# Mutating an antibody Fv against an HPt domain-containing protein

The target is an HPt domain-containing protein from Bacillota, possibly a single domain of it: MQTFKEIFEAYGADYETTMERFMGSEETYREFLDMLFDDDNLANLGEAIESGNLDMAFEAAHTLKGVAGNMGLKRLYEAVCDMVDPLRRREQRNDYDVLYESVKTEFHEVDKLRQSLKKGERI

The starting Fv, numbered sequentially along each chain: VH: EVQLQESGPSLVKPSQTLSLTCSVTGDSFRSNYWNWIRKFPGNKLEYMGYIRKDGSTSYNPSLESRISITRDTSKNQYYLQLNSVTTEDTATYFCARFDLENQGFYWGQGTTLTVSS VL: QAVVTQESALTTSPGETVTLTCRSSTGAVANGYLANWVQEKPDHLFTGLIGGFLERLPGVPARFSGSLIGDKAALTITGAQTEDEAIYFCALGRPSNWVFGGGTKLTVL

Structure prediction before any mutation:
């Protein structure tokens, strides 16, 4: 059975710096992680890209960037940054759907991390 | 800019159910946690619970047997019901949203509710 | 179950620096509970000031800052102004459940 730290670092996140922000509380971190998946920001980003609504797309992506950064989810953070930078400028682009797919992939990887951290709790 | 406004009766009799409405205006596109918090006489605040956009809830354990938080997305409203009230439920009731990015509360205006015979 | 304790009242003057503190009877701040700070002005005007990572919420004046001092959460007002006269609550907890302190009445003048 793996510890929270082992699971978190196997994902590629920095346990020490991230847990400093959560005052060393793995339980508090798990609650924030669950709240990330209770939000509709990923779906809202997808809908905004599909409809060409760049204001809504920026707002959803910027929120995801902030949460991912605060939670030490580096891979998700970097994928979202690739969208946030051009969306901040409201650039017209034909690759937002490709960038969005990268964000979805990394969001799914974070969900795998989340489920693994829940399983580690059983003891 | 999201704004929150509480509404409902100002007086409820003991043993009845209090019911309050929070009306949300502005951009509610982003999924946030929608909360109820109350302030008793004497400056005591109590966190009551939340409802999410998908309808799921979490309640303060001290209230779990009496509380229900619901919502109506077509009206952009969410609701508090508290059953079997006593005079100890007299308070100012606030709706509030919790923002994950800023990890803070954005408060409504509050509505005072008195439980009295 | 934890009791969150704040100073009941503090007095300061315009231009002064004042620090309000917030602690848990169980040491919750030191045990990873997050702190929020909220201002209440007359007529039930509640305004969030400091969020769970000790950062100001959007639109909050720069004179407000959040910090940790030992096992306490702290709110510092650097250069207090007369409009800062209010009741200040802290909340300690996690996103799903919070415990509020009894509030500090700050008098400015």
């Amino acid at each position: 059975m793996q510890t929270f730290k082992e699971i978190f670092e196997a994902y590629g996140a920095d346990y020490e710096t991230t847990m400093e922000r959560f005052m060393g509380s793995e339980e508090t971190y798990r609650e924030f992680l669950d709240m990330l998946f209770d939000d509709d920001n990923l779906a809202n980003l997808g809908e905004a890209i599909e409809s060409g609504n760049l204001d809504m797309a920026f707002e959803a992506a910027h929120t995801l960037k902030g949460v991912a950064g605060n939670m030490g989810l580096k891979r998700l953070y970097e994928a979202v940054c690739d969208m946030v930078d051009p969306l901040r400028r409201r650039e017209q682009r034909n690759d937002y759907d490709v960038l969005y797919e990268s964000v979805k992939t990394e969001f799914h990887e974070v969900d795998k991390l989340r489920q693994s951290l829940k399983k580690g709790e059983r003891i | 800019e999201v704004q929150l406004q509480e509404s409902g009766p100002s007086l409820v009799k003991p043993s009845q159910t209090l019911s309050l409405t929070c009306s949300v205006t502005g951009d509610s596109f982003r999924s946030n946690y929608w909360n109820w918090i109350r302030k008793f006489p004497g400056n005591k605040l109590e966190y009551m619970g939340y409802i999410r956009k998908d309808g799921s809830t979490s309640y303060n354990p001290s209230l779990e047997s009496r509380i229900s938080i619901t919502r109506d997305t077509s009206k952009n409203q969410y609701y508090l019901q508290l059953n079997s009230v006593t005079t100890e439920d007299t308070a100012t009731y606030f709706c509030a949203r919790f923002d994950l990015e800023n990890q803070g509360f954005y408060w409504g205006q509050g509505t005072t509710l008195t439980v009295s015979s | 179950q934890a009791v969150v304790t704040q100073e009941s009242a503090l007095t300061t003057s315009p231009g002064e620096t004042v620090t309000l503190t917030c602690r848990s009877s169980t040491g919750a701040v030191a045990n990873g509970y997050l702190a929020n700070w909220v201002q209440e002005k007359p007529d039930h005007l509640f305004t969030g000031l400091i969020g769970g990572f000790l950062e100001r919420l959007p639109g909050v004046p720069a004179r407000f800052s959040g910090s940790l001092i030992g096992d306490k959460a702290a709110l510092t007002i650097t250069g207090a102004q007369t409009e800062d006269e209010a009741i200040y609550f802290c909340a300690l907890g996690r996103p799903s459940n919070w415990v509020f302190g009894g509030g500090t009445k700050l008098t400015v003048l």

All structures and changes in binding described here are computational predictions, with nothing measured at the bench.

1. The first mutant is heavy Leu100Asn, in CDR-H3. The starting Fv, our first parent, cannot be placed reliably on the target, so the leucine has no known partners. The mutant ranks worse and is dropped. Its placement is just as uncertain, leaving no contacts to explain the result, though a polar amide would be a poor substitute if this spot needs a hydrophobic side chain.

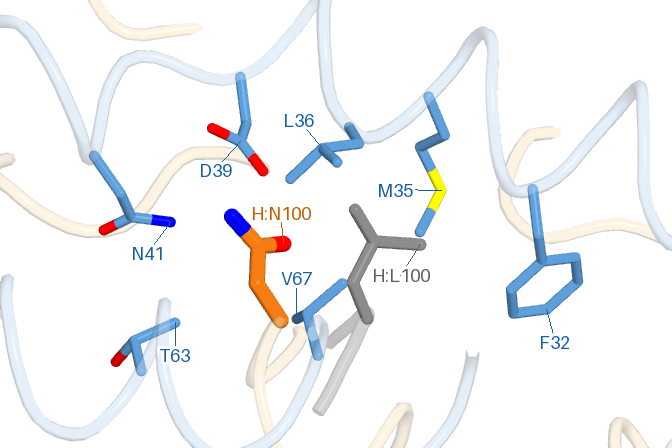
Heavy Leu100Asn near target Phe32, Met35 and Asp39, with the old side chain gray, the new one orange and the target's residues blue. Throughout, dashed lines are the polar contacts of just the one model drawn; the text counts only contacts that most of the models share.

2. Light Phe53Trp in CDR-L2 is paired with light Ser96Gly in CDR-L3, neither original residue having an assignable contact. The pair gives a poorer predicted binder. The complex remains ill defined, and we cannot tell whether the larger ring or the loss of the serine side chain is responsible.

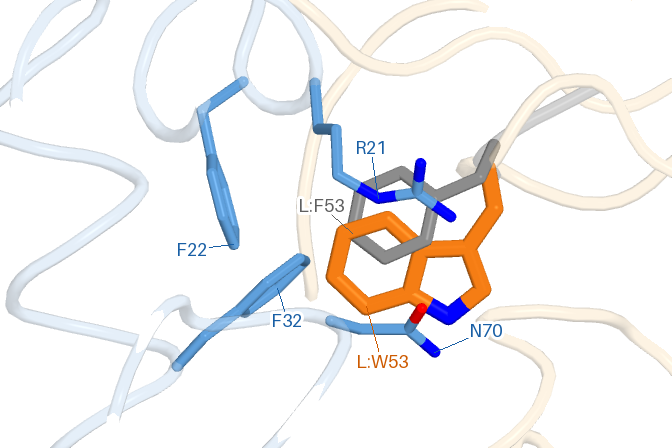
Light Phe53Trp with target Arg21, Phe22, Phe32 and Asn70.

3. Light Ser96, its partners still unknown, now changes alone in Ser96Asp. This ranks worse than the parent. Again no dependable arrangement emerges. The target is rich in acidic residues, so an added carboxylate may be unwelcome, but that is an inference from sequence.

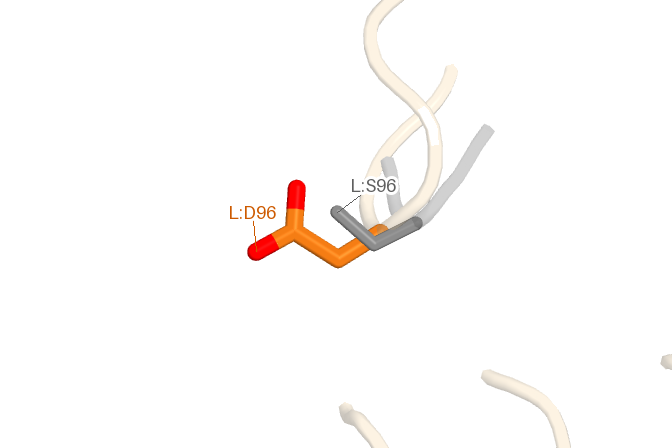
Light Ser96Asp, with the old binder superposed on the new model and no target residue near enough to draw.

4. Heavy Glu101His in CDR-H3 comes with light Pro95Ala in CDR-L3, both at positions with no established contacts. The ranking is essentially unchanged, and the parent stays. This model does yield an interface: heavy His101 rests against target Gly66 and hydrogen-bonds through its backbone to target Asn70, while light Ala95 lies on target Met35. The two mutations could each be neutral, or their effects could cancel.

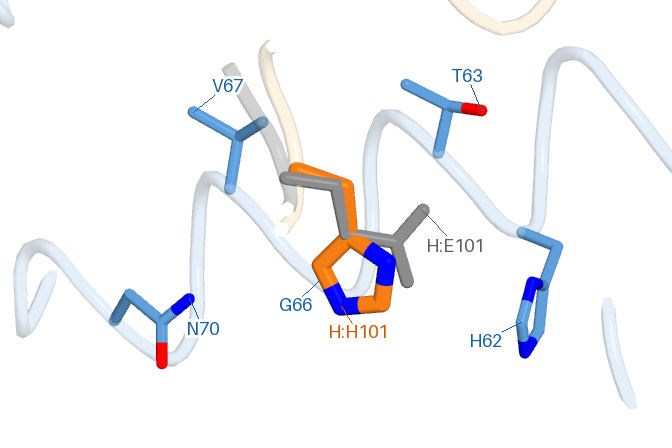
Heavy Glu101His with target Thr63, Gly66, Val67 and Asn70.

5. Light Gly32Val puts a branched side chain into CDR-L1, where the glycine has no identifiable partner. The result is a poorer predicted binder, with no trustworthy placement on the target. Glycine permits backbone angles that valine resists, so the loop's shape may suffer, but there are no contacts to confirm it.

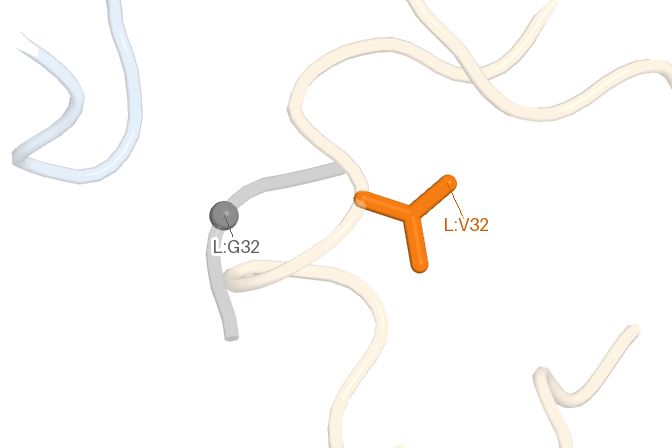
Light Gly32Val, with the old binder overlaid on the new model and no target residue within drawing range.

6. Heavy Tyr33Asp in CDR-H1 is combined with light Arg94Met in CDR-L3, whose contacts in the parent are likewise unresolved. The mutant ranks worse, and its docking stays uncertain. Both mutations make the Fv more negative, plausibly a drawback against an acidic target, and one also removes an aromatic ring. Their effects cannot be separated.

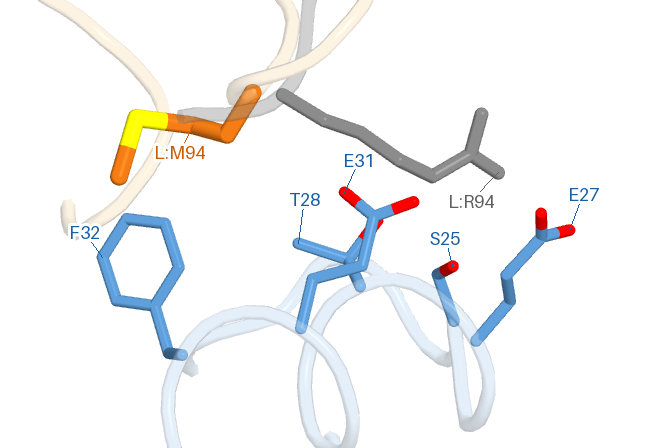
Light Arg94Met with target Glu27, Thr28, Glu31 and Phe32.

7. Next come heavy Gln103Met in CDR-H3 and light Leu34Ile in CDR-L1, again replacing residues with no known partners. This is a better predicted binder, and it becomes the parent. The interface is now defined, with heavy Met103 against target Phe22 and Phe32, and light Ile34 against target Thr28 and Phe32. A flexible, nonpolar methionine should suit those rings better than an amide, and isoleucine's branching may improve the fit beside it. Either or both could account for the gain.

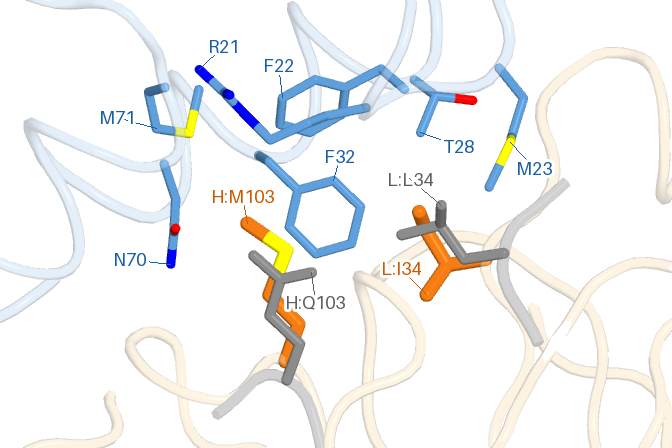
Light Leu34Ile and heavy Gln103Met with target Phe22, Met23, Thr28 and Phe32.

8. Heavy Asn32Arg in CDR-H1 accompanies light Tyr33Arg in CDR-L1. In the parent, the asparagine lies against target Asp39 and the tyrosine only grazes target Met23. The mutant ranks far better and takes over as parent. Yet heavy Arg32 makes no persistent contact, and light Arg33 merely brushes Met23. The changes are elsewhere: light Ile34 gains packing on target Phe22 and Met23, and light Phe53 on target Phe32, while light Gly32 and Arg94 give up hydrogen bonds to target Thr28. The Fv seems to settle onto the hydrophobic patch. Added positive charge may also help, but the arginines' own contacts do not explain so large a gain.

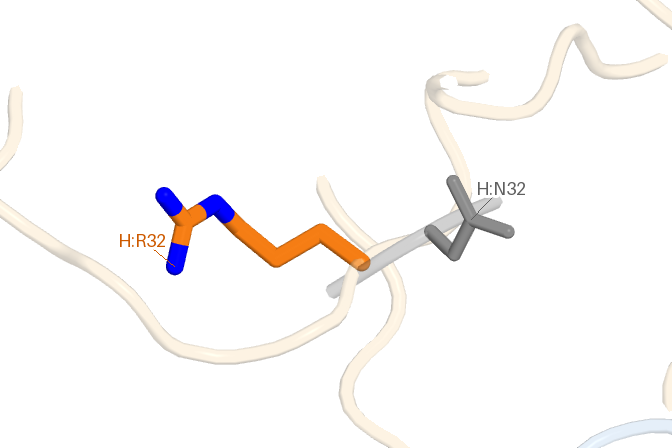
Heavy Asn32Arg, with the old binder superposed on the new model and no target residue close enough to show.

9. Heavy Ser31Asn in CDR-H1 is tried with light Pro95Ala. The serine hydrogen-bonds to the backbone of target Asn41, and the proline sits on target Met35. Together the mutations make a much poorer predicted binder. Heavy Asn31 bonds to the backbone of target Asp38 and leans on target Asp40, and light Ala95 still reaches Met35. However, heavy Tyr33 loses its hydrogen bond to the Met35 backbone, and light Ile34 trades target Phe22 for Phe32. Light Gly32 swaps its backbone bond with target Met23 for one with Thr28. This looks like a partial reversal of the previous shift, though neither mutation can be singled out.

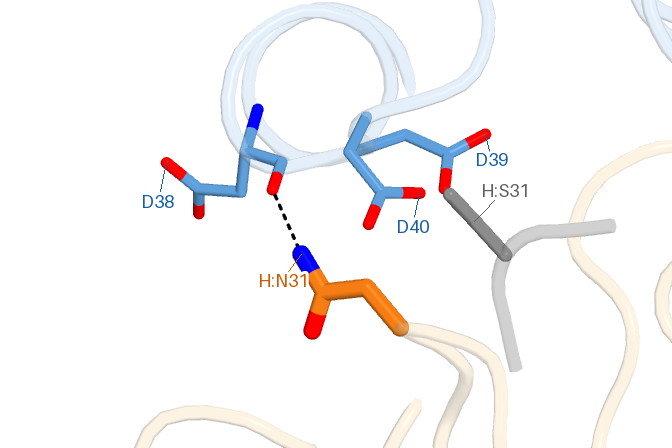
Heavy Ser31Asn with target Asp38, Asp39 and Asp40, the old binder overlaid on the new model.

10. Light Ala35Pro changes a CDR-L1 residue that has no lasting contact with the target. The mutant ranks better and is the new parent. The proline packs against target Met23, and since it is the only mutation, the gain belongs to it. Its ring probably offers the methionine more nonpolar surface than a methyl group does, and it may also stiffen the loop.

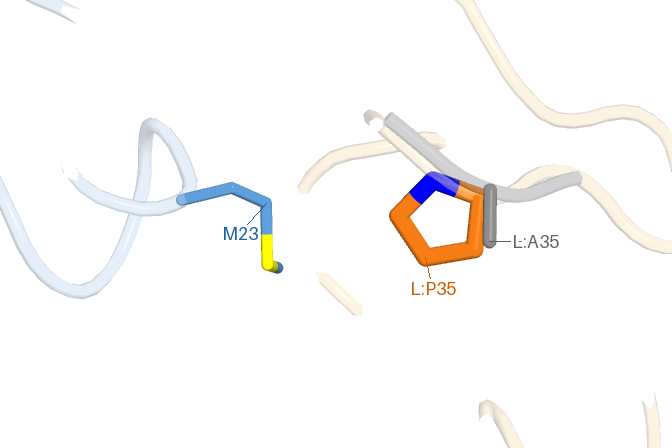
Light Ala35Pro beside target Met23.

11. Light Ala30Leu in CDR-L1 is paired with light Pro95Ala. The alanine skims target Met23 and Gly24, while the proline now nestles against target Glu31, Phe32 and Met35. This mutant is a poorer predicted binder. Light Leu30 does pack on Met23, but light Ile34 and the Gly32 backbone lose their hold on it, turning to target Phe32 and Thr28 respectively. Light Ala95 keeps only Met35. Heavy Leu100 gains target Val67, but the salt bridge from heavy Lys53 to target Asp40 breaks. Crowding around Met23, the missing proline ring, or both may be at fault.

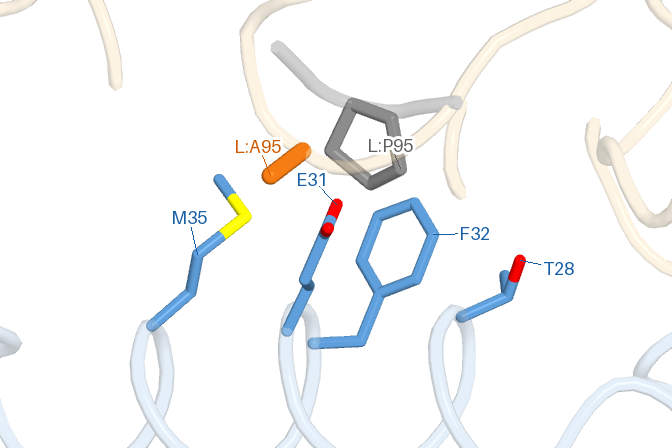
Light Pro95Ala with target Thr28, Glu31, Phe32 and Met35.

12. Light Val29Gly removes a CDR-L1 side chain that makes only glancing contact with target Met23. It ranks far worse. The glycine has no stable partner, light Phe53 leaves target Phe32, and the light Ser96 backbone loses its hydrogen bond to target Glu31. New contacts form from heavy Leu100 to target Val67, light Arg94 to Glu31 and light Gly32 to Thr28, evidently without compensating. So large an effect from so marginal a contact suggests that the valine supports the loop's conformation.

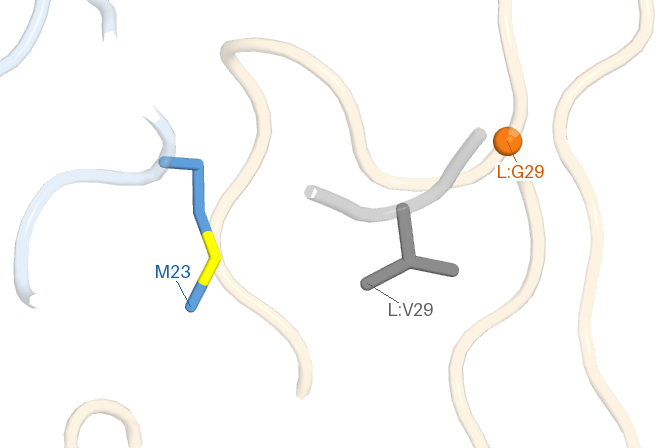
Light Val29Gly beside target Met23.

13. Heavy Ser31Asn and light Pro95Ala return, this time on the parent carrying light Pro35. Here the serine lightly contacts target Asp39, Asp40 and Asn44, and light Pro95 lies against target Glu31, Phe32 and Met35. Once more the pair is a far poorer predicted binder. Heavy Asn31 packs on Asp40, and light Ala95 retains only Met35. Heavy Arg52 and Lys53 lose their salt bridges to target Asp38 and Asp40, light Ile34 leaves target Met23, and light Gly32 again bonds to target Thr28. The larger asparagine may disturb the acidic patch, or the alanine may loosen the central packing.

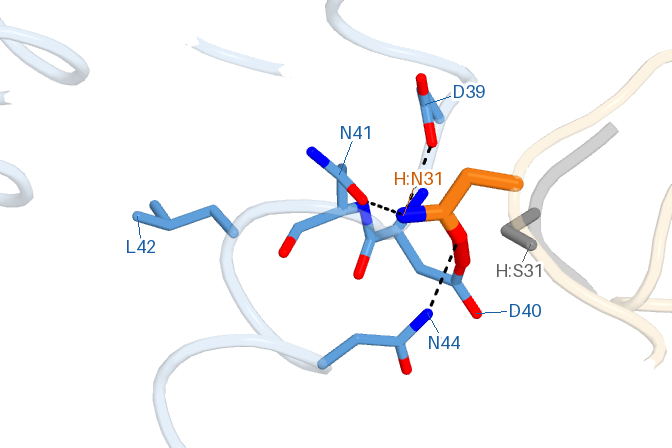
Heavy Ser31Asn with target Asp39, Asp40, Asn41 and Asn44.

14. Heavy Arg52Phe in CDR-H2 comes with light Glu55Gln in CDR-L2. The arginine lies along target Asp38 and forms a salt bridge with it, whereas the glutamate just reaches target Asn70. The mutant ranks worse, so the parent stands. Heavy Phe52 still packs on Asp38 but cannot pair with its charge, and light Gln55 makes no consistent contact. The lost salt bridge is the likelier cause, although the mutations were not tested separately.

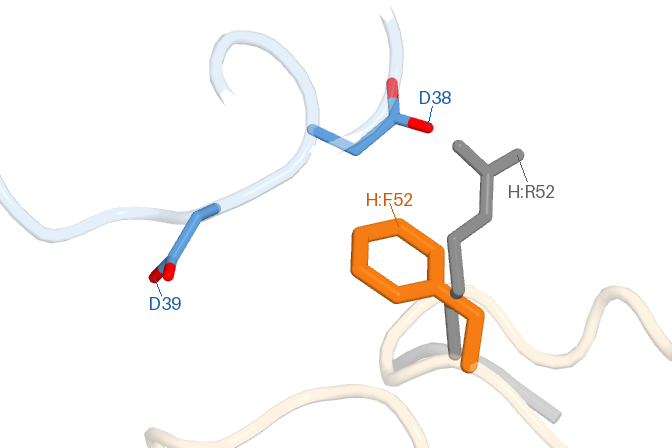
Heavy Arg52Phe with target Asp38 and Asp39.

The best design is mutant 10, carrying heavy Asn32Arg and Gln103Met with light Tyr33Arg, Leu34Ile and Ala35Pro. It is a far better predicted binder than the starting Fv, and its interface is modelled with confidence.

Its sequence is: VH: EVQLQESGPSLVKPSQTLSLTCSVTGDSFRSRYWNWIRKFPGNKLEYMGYIRKDGSTSYNPSLESRISITRDTSKNQYYLQLNSVTTEDTATYFCARFDLENMGFYWGQGTTLTVSS VL: QAVVTQESALTTSPGETVTLTCRSSTGAVANGRIPNWVQEKPDHLFTGLIGGFLERLPGVPARFSGSLIGDKAALTITGAQTEDEAIYFCALGRPSNWVFGGGTKLTVL

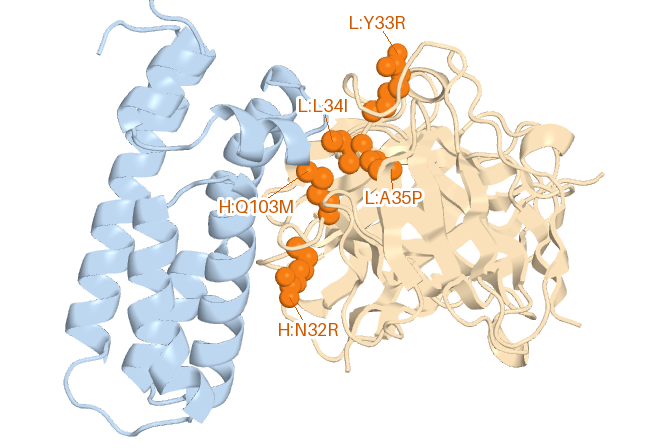
The final complex, with the target pale blue, the binder pale orange and the side chains that differ from the start as orange spheres.

The predictions favor a binder that covers the target's hydrophobic patch of Phe22, Met23, Phe32 and Met35 with nonpolar and aromatic side chains. Heavy Phe98, Leu100 and Met103, with light Phe53 and Pro95, surround target Phe32. Heavy Tyr33 both packs on target Met35 and hydrogen-bonds to its backbone. Light Ile34, Pro35, Leu54 and framework Leu68 enclose target Met23, whose backbone pairs with that of light Gly32.

Around this core, the models favor positive charges and hydrogen-bond donors facing the target's acids. Heavy Arg30, Arg52 and Lys53 pair with target Glu47, Asp38 and Asp40, respectively. Light Arg94 bridges target Glu27 and Glu31, and light Ser96 hydrogen-bonds to Glu31. Heavy Arg32 and light Arg33 are worth keeping together despite their scant contacts.

The predictions argue against adding acidic residues, removing the arginines that form salt bridges, or making heavy Leu100 polar. Light Pro95 is best retained, although alanine was never tested there alone and one such pairing was neutral. They also favor preserving light Val29 and Gly32, which probably shape the loop that meets target Met23.